# Side-chain requirements of a minibinder for the UPF0147 protein AYL30_000140

A helical surface that mixes aromatic rings with charged and polar groups poses a double problem: a binder must shield nonpolar atoms from water without stranding the polar ones beside them. The UPF0147 protein AYL30_000140, from the TACK group, presented such a site to a 91-residue minibinder. All structures and binding outcomes described here were computed, and none was measured experimentally.

Target sequence: MSRRKRKIEEYERNIAQAMEILQAISEDTTTPRNIRRAAKNAMDSLQDQSLSHAVRAANAIGILDEISQDPNMPPYTRTRVWNVVSVLENIKD

Starting binder: SPTPYELLFAEIVELGLKELKKVLGKPSRKEQRALFKALLKAVNAAFDKDGKPILEKEDELEASVEAYLKANGMPADKVLKRIREFFKEAQ

Here is the predicted structure of the unmutated complex.
Amino acid sequence: MSRRKRKIEEYERNIAQAMEILQAISEDTTTPRNIRRAAKNAMDSLQDQSLSHAVRAANAIGILDEISQDPNMPPYTRTRVWNVVSVLENIKD
Amino acid sequence: SPTPYELLFAEIVELGLKELKKVLGKPSRKEQRALFKALLKAVNAAFDKDGKPILEKEDELEASVEAYLKANGMPADKVLKRIREFFKEAQ
Repeated sequence: MSRRKRKIEEYERNIAQAMEILQAISEDTTTPRNIRRAAKNAMDSLQDQSLSHAVRAANAIGILDEISQDPNMPPYTRTRVWNVVSVLENIKD
Repeated sequence: SPTPYELLFAEIVELGLKELKKVLGKPSRKEQRALFKALLKAVNAAFDKDGKPILEKEDELEASVEAYLKANGMPADKVLKRIREFFKEAQ
């Protein structure tokens, strides 16, 4: 298996991990609606097959970094959001 | 629902952010994420892959957290107290 194919598979695993966490945030009705919506918007960005993995990740990170400052965000939701950002930061051109 | 790992981690991050605000007034997003990453590294070393505490790792966790907070001008006492309470309950 080529080094490039292994890197792409790693990025797909990171995106899948991010998608699982974001799905859980979007479905948690105890989480404020605007935060659930931001999680869904980040998921949409990660699934945009017309863009490279790095661009998808960067767009999702931008959404999540912005919402991470929301004063109504539950503490454990903030740590989940920052975990997603950490996973996605490794995806580069 | 959050695991015991997620609850402890979220609590100590929030305590750390409160102390960071006292030191910096209005910490940048980069400064907040640096605190988060340091605490994540320390906490991950003290929990197994299933999110259960590794009791013999408590001292290392406390030392790592204390070193980071003090190096950055923050008192560690409230964070360390919460860690100790968590591990006492886990016994």

The binder faced the target mainly through its first and second helices. In each round, mutations were made in the parent, meaning the best design up to that point, and the variant was ranked against it.

## Round 1: E6H

Binder E6, in the first helix, formed a salt bridge with target R80 before its replacement by histidine. E6H was predicted to improve binding and was carried forward. H6 gave up the salt bridge and lay against target Y76. An imidazole ring may have suited this aromatic neighbour, while an exposed ion pair often contributes little because water competes for both charges.

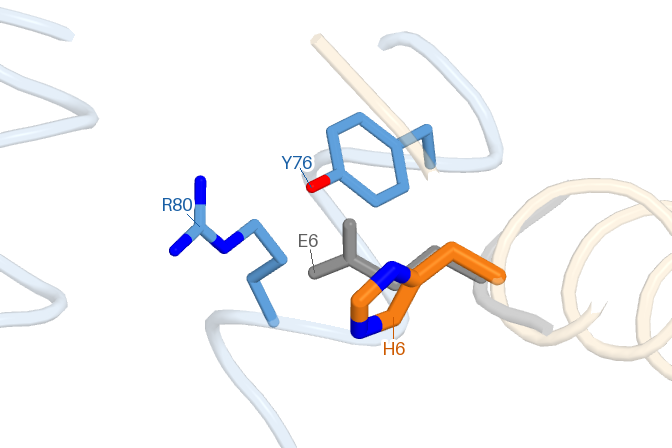
E6H with target Y76 and R80, showing the old side chain in gray, the new one in orange and target residues in blue. Here and below, any dashes link polar atoms that lie close in one sampled model; the text counts only contacts that most of the models share.

## Round 2: F9L, L40N and P75N

Binder F9, in the first helix, rested on target T79, and binder L40, in the second, grazed target N83. The binder's own P75 lay in a loop without persistent target contact. Together, F9L, L40N and P75N were computed to be affinity-enhancing, and all three entered the parent.

N40 formed a hydrogen bond with target N83, L9 only brushed target T79, and binder N75 still had no regular partner on the target. Pairing one amide with another was a plausible source of the gain, but no mutation was tested alone.

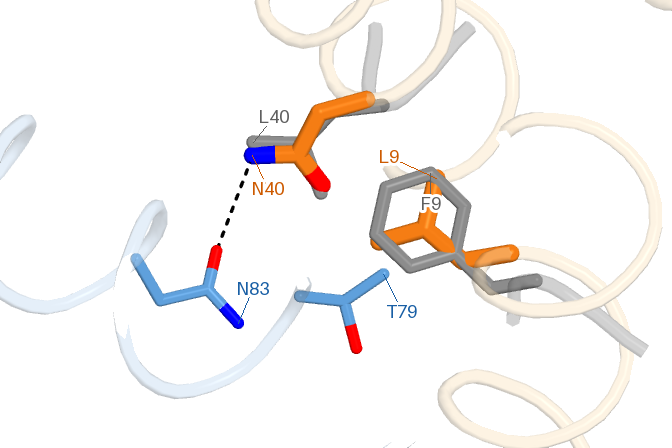
F9L and L40N with target T79 and N83.

## Round 3: Q32N

Binder Q32, in the second helix, hydrogen-bonded to target Q69 and leaned on target W82. When Q32N was made, predicted binding went down, and the parent was kept. N32 still met the tryptophan but lost the hydrogen bond. Asparagine carries the same amide on a chain one methylene shorter, so the loss probably reflected insufficient reach.

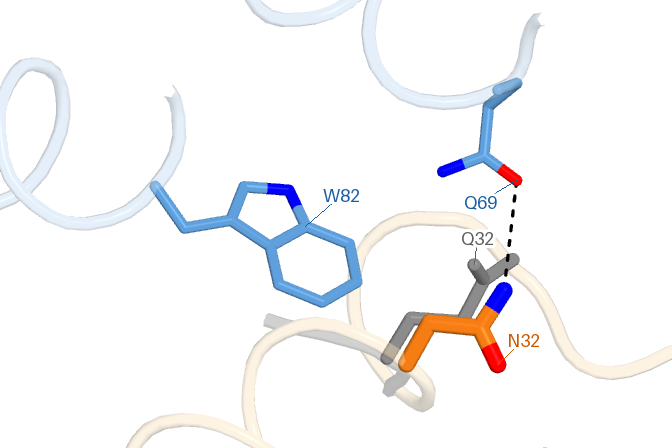
Q32N with target Q69 and W82.

## Round 4: A10E, R29Y and F36H

Binder A10, in the first helix, sat against target P75. In the second helix, R29 lay along target D65 and Q69, and F36 covered target T79, W82 and N83. The combination of A10E, R29Y and F36H was modelled as strongly unfavorable for binding and was discarded.

The binder shifted on the target. E10 met target T79, Y29 contacted target Q69 and hydrogen-bonded to S68 and W82, and H36 touched target W82 while hydrogen-bonding to N83. Further contacts appeared elsewhere, but binder E14 lost target P75 and R78, and binder L17 lost target W82. The new hydrogen bonds apparently did not compensate for the disrupted arrangement, although responsibility could not be assigned to one mutation.

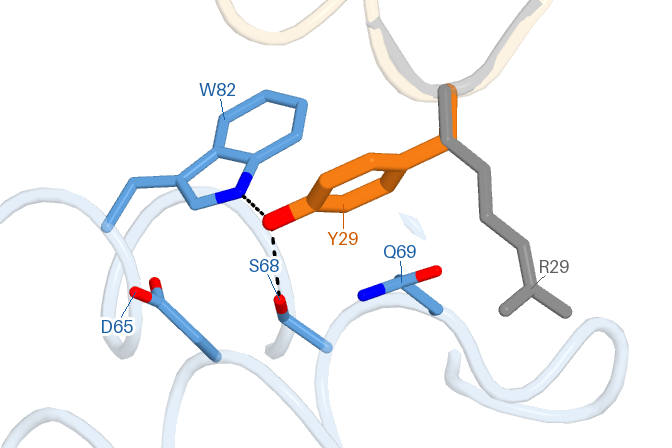
R29Y with target D65, S68, Q69 and W82, with the old binder superimposed on the new pose.

## Round 5: E14Y

Tyrosine replaced binder E14, a first-helix residue that rested on target P75 and formed a salt bridge with target R78. E14Y greatly weakened predicted binding and was not retained. Y14 preserved the proline contact, but its neutral ring could not form the salt bridge. This suggested that the ion pair mattered, with the added bulk possibly imposing a further cost.

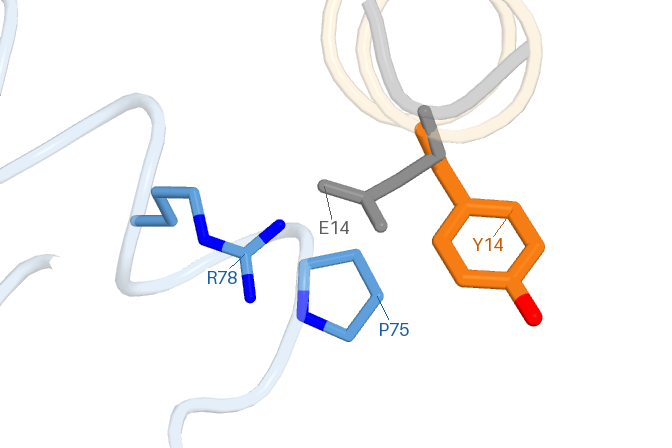
E14Y with target P75 and R78.

## Round 6: R29V

Binder R29 lay against target D65 and Q69, although the salt bridges it had made to target D65 and E66 in the starting design were absent in the parent. The prediction for R29V was affinity-enhancing, and the variant became the new parent.

V29 touched the same residues, so the contacts alone did not explain the gain. A compact side chain may have provided similar packing without the cost of immobilizing a long, flexible arginine.

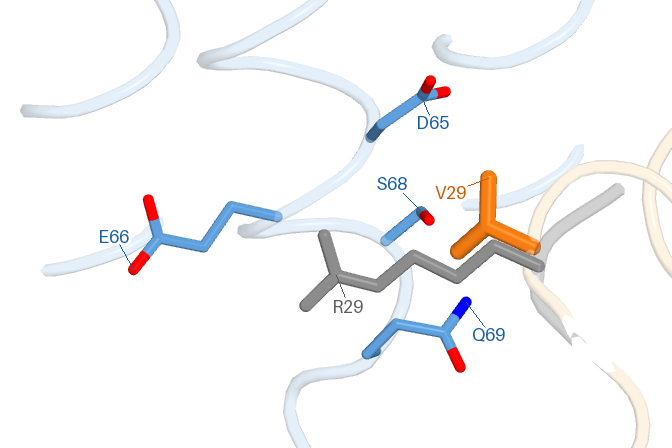
R29V with target D65, E66, S68 and Q69.

## Round 7: H6E

Binder H6, which lay against target Y76, was returned to glutamate. With H6E in place, predicted binding stayed about the same, and the parent kept its histidine. E6 recovered the salt bridge with target R80. The advantage of histidine in round 1 therefore seemed to depend on the surrounding sequence, since either interaction served about equally in this background.

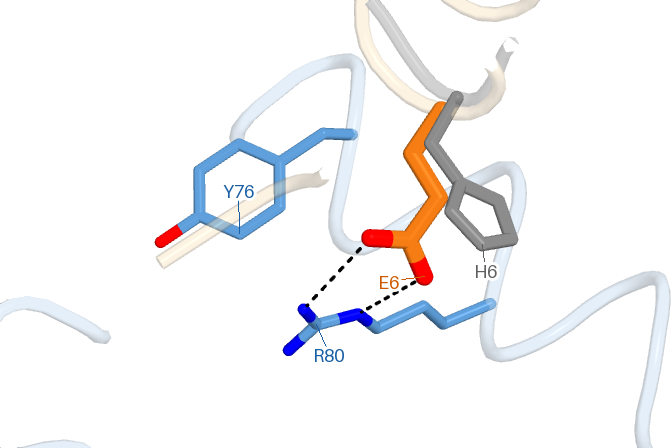
H6E with target Y76 and R80.

## Round 8: L9F, E14R and V29L

In the parent, L9 skimmed target T79, E14 engaged target P75 and R78, and V29 met target D65 and Q69. Combining L9F, E14R and V29L was computed to be highly unfavorable, and the parent stood.

The variant could not be placed reliably on the target, leaving its contacts unknown. An arginine facing target R78 could have replaced attraction with repulsion, but the larger side chains at binder positions 9 and 29 may also have contributed.

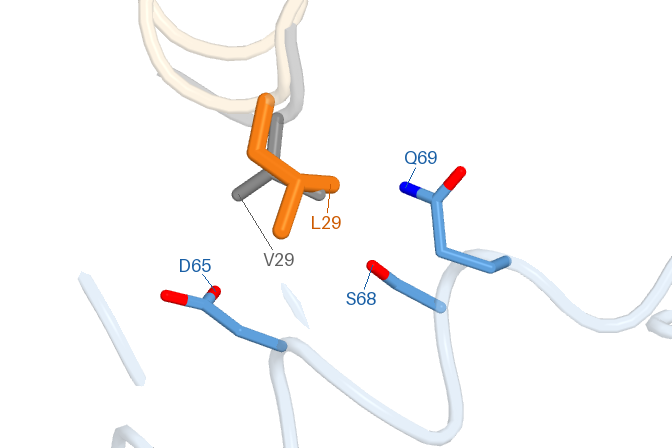
V29L with target D65, S68 and Q69.

## Round 9: L17D

Binder L17, in the first helix, made nonpolar contact with target W82 and was exchanged for aspartate. L17D was predicted to weaken binding severely and was dropped. D17 formed a salt bridge with target R78 in place of the tryptophan contact, and binder A10 lost its contact with target P75. A short carboxylate is poorly suited to covering an indole ring, and the new ion pair apparently could not repay the lost hydrophobic packing.

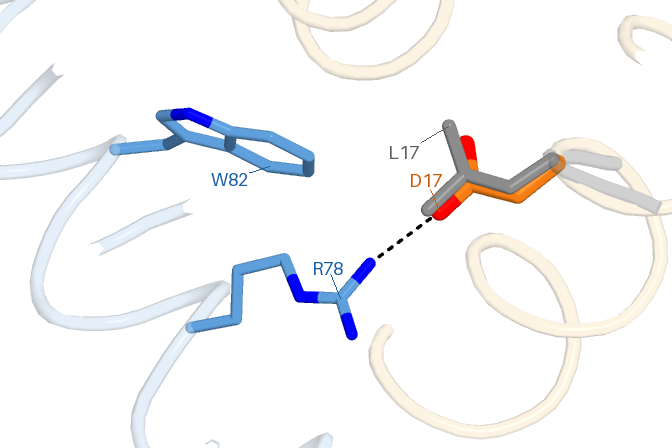
L17D with target R78 and W82.

## Round 10: L17E, V29M and R33K

Binder L17 touched target W82, and V29 touched target D65 and Q69. Binder R33, in the second helix, lay across target W82 and V85 while forming salt bridges with D65 and E89. The set L17E, V29M and R33K was predicted to be strongly affinity-reducing and was not adopted.

In a displaced pose, E17 paired with target R78, M29 met target R78 and W82, and K33 kept only target W82. Binder P2 and H6 left target Y76, and A10 left target P75, while H6 found target I21 and Q32 hydrogen-bonded to target R78. The acid at position 17 recalled round 9, but the lost salt bridges at position 33 offered another explanation.

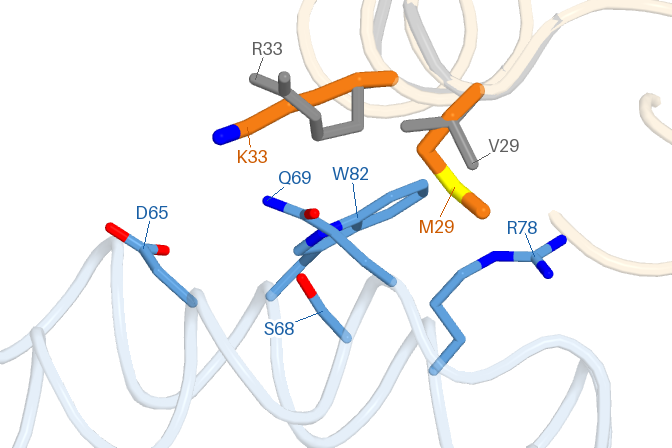
V29M and R33K with target D65, S68, Q69, R78 and W82, with the old binder overlaid on the new pose.

## Round 11: H6I, L17E and R33N

The parent used H6 against target Y76, L17 against target W82, and R33 against target D65, W82, V85 and E89. When H6I, L17E and R33N were introduced, predicted binding fell sharply, and the parent was unchanged.

No dependable model of the complex emerged. Placing a charge at a hydrophobic contact while shortening and neutralizing R33 could have loosened both helices around target W82, though the individual effects, including that of H6I, remained unresolved.

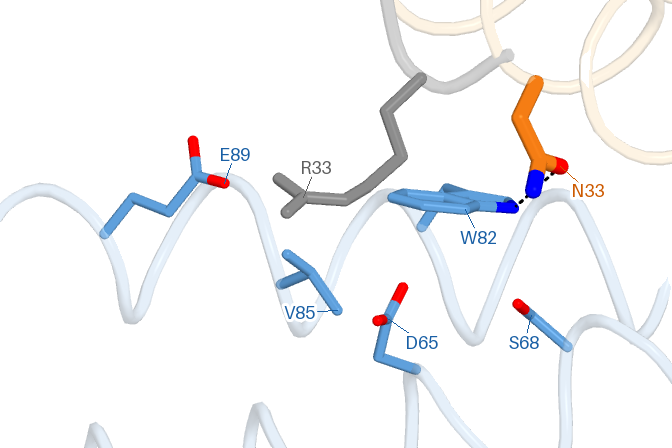
R33N with target D65, S68, W82, V85 and E89.

## Round 12: F36Y

F36Y added a hydroxyl to the binder ring that covered target T79, W82 and N83. It had essentially no effect on modelled binding, and phenylalanine was retained. Y36 contacted the same residues, which suggested that the shared aromatic ring did the work and that the hydroxyl was accommodated without benefit.

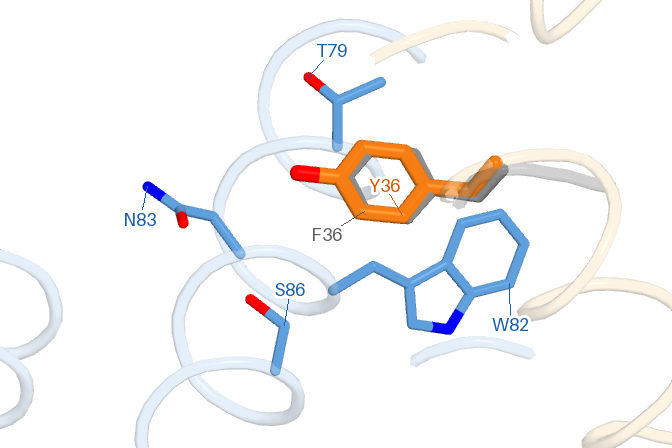
F36Y with target T79, W82, N83 and S86.

## Round 13: P2M, R33M and N40L

Binder P2, in the N-terminal loop, rested on target Y76, and R33 linked target D65 and E89 while covering W82 and V85. Binder N40 by now made only marginal contact with target N83. Together, P2M, R33M and N40L greatly weakened computed binding and were set aside.

The binder's placement was too uncertain for contacts to be assigned. Losing the rigidity of proline, the charge of arginine or the amide of asparagine could each have played a part.

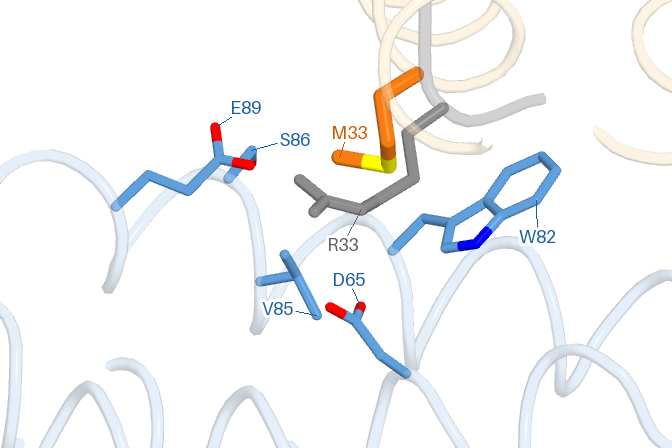
R33M, from the triple mutant, with target D65, W82, V85, S86 and E89.

## Round 14: R33M

R33M was next made alone, replacing the binder arginine that engaged target D65, W82, V85 and E89. The mutation was computed to be affinity-reducing and was not kept.

M33 preserved the packing against target W82 and V85 but formed no salt bridges. Methionine thus seemed to substitute for the aliphatic stem of arginine, leaving the missing charge as the likely cost. The decline was smaller than in round 13, implying that P2M, N40L or both had added to that loss.

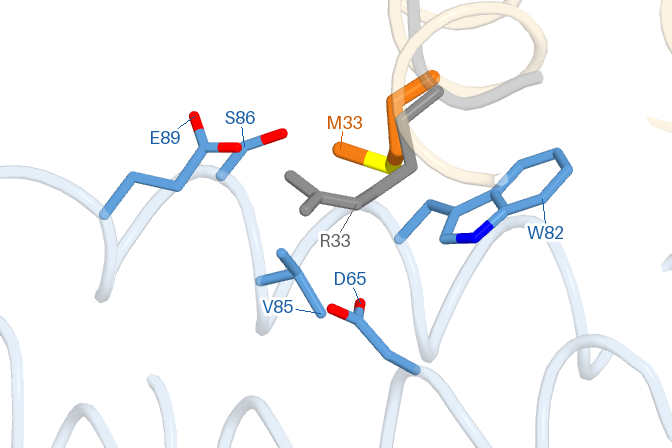
R33M alone with target D65, W82, V85, S86 and E89.

## Round 15: P2L, V13Y and E14I

Binder P2 contacted target Y76, V13 in the first helix sat on target T79, and E14 engaged target P75 and R78. The prediction for P2L, V13Y and E14I together was strongly unfavorable, and the parent was retained.

The binder moved, with Y13 spanning target T79 and W82, L2 only grazing target Y76, and I14 scarcely reaching target P75 and Y76. Binder H6 switched from target Y76 to N83, L17 switched from target W82 to P75, and A10 lost target P75. Removal of the salt bridge and added bulk at position 13 may both have encouraged the shift, but their effects were not separated from that of P2L.

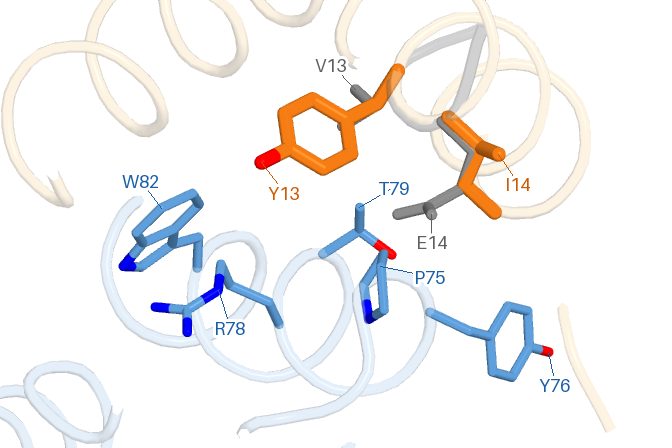
V13Y and E14I with target P75, Y76, R78, T79 and W82, with the old binder aligned to the new pose.

## Round 16: E14K

E14K reversed the charge of the binder glutamate that lay on target P75 and paired with target R78. With this mutation, expected binding declined, and the parent was kept. K14 made only glancing contact with those residues, while binder L17 gained contact with target R78.

Loss of the salt bridge was again the likely cause. Lysine nevertheless cost less than the neutral tyrosine of round 5, so charge alone could not account for the ranking. Its flexible chain may have been easier to accommodate than a rigid ring.

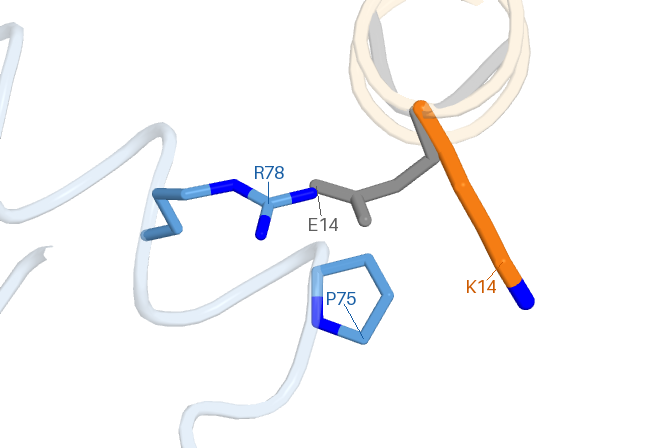
E14K with target P75 and R78.

## The resulting design

The best design overall was the variant from round 6, which carried E6H, F9L, R29V, L40N and P75N. Its predicted binding ranked far above that of the starting design, and its interface was modelled with confidence.

Final binder: SPTPYHLLLAEIVELGLKELKKVLGKPSVKEQRALFKALNKAVNAAFDKDGKPILEKEDELEASVEAYLKANGMNADKVLKRIREFFKEAQ

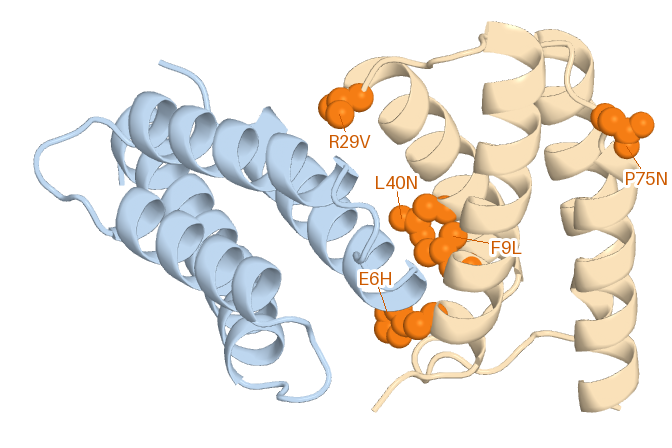
The final complex, with the target in pale blue, the binder in pale orange and the side chains that differ from the start as orange spheres.

## What the target required of a binder

The predictions favored nonpolar packing around target W82, flanked by complementary charges. The packing came from leucine at binder position 17, an aromatic ring at 36, where phenylalanine and tyrosine served alike, and the stems of Q32 and R33. Single mutations supported glutamate at 14 for target R78, arginine at 33 for target D65 and E89, and glutamine at 32 for its reach to target Q69. Valine was preferred to arginine at 29, while position 6 accepted histidine or glutamate in the final background.

Binder P2, A10 and V13 completed the packing against target Y76, P75 and T79, respectively, and binder K37 paired with target E89, although none of these positions was varied alone. Binder L9, N40 and N75 were supported only as a group.

The predictions argued against an acid at binder position 17, a shorter amide at 32, and removal of the charge at 14 or 33. They also cautioned against valuing a new hydrogen bond or salt bridge in isolation, since variants that gained one while pulling binder L17 off target W82 consistently ranked far below their parent.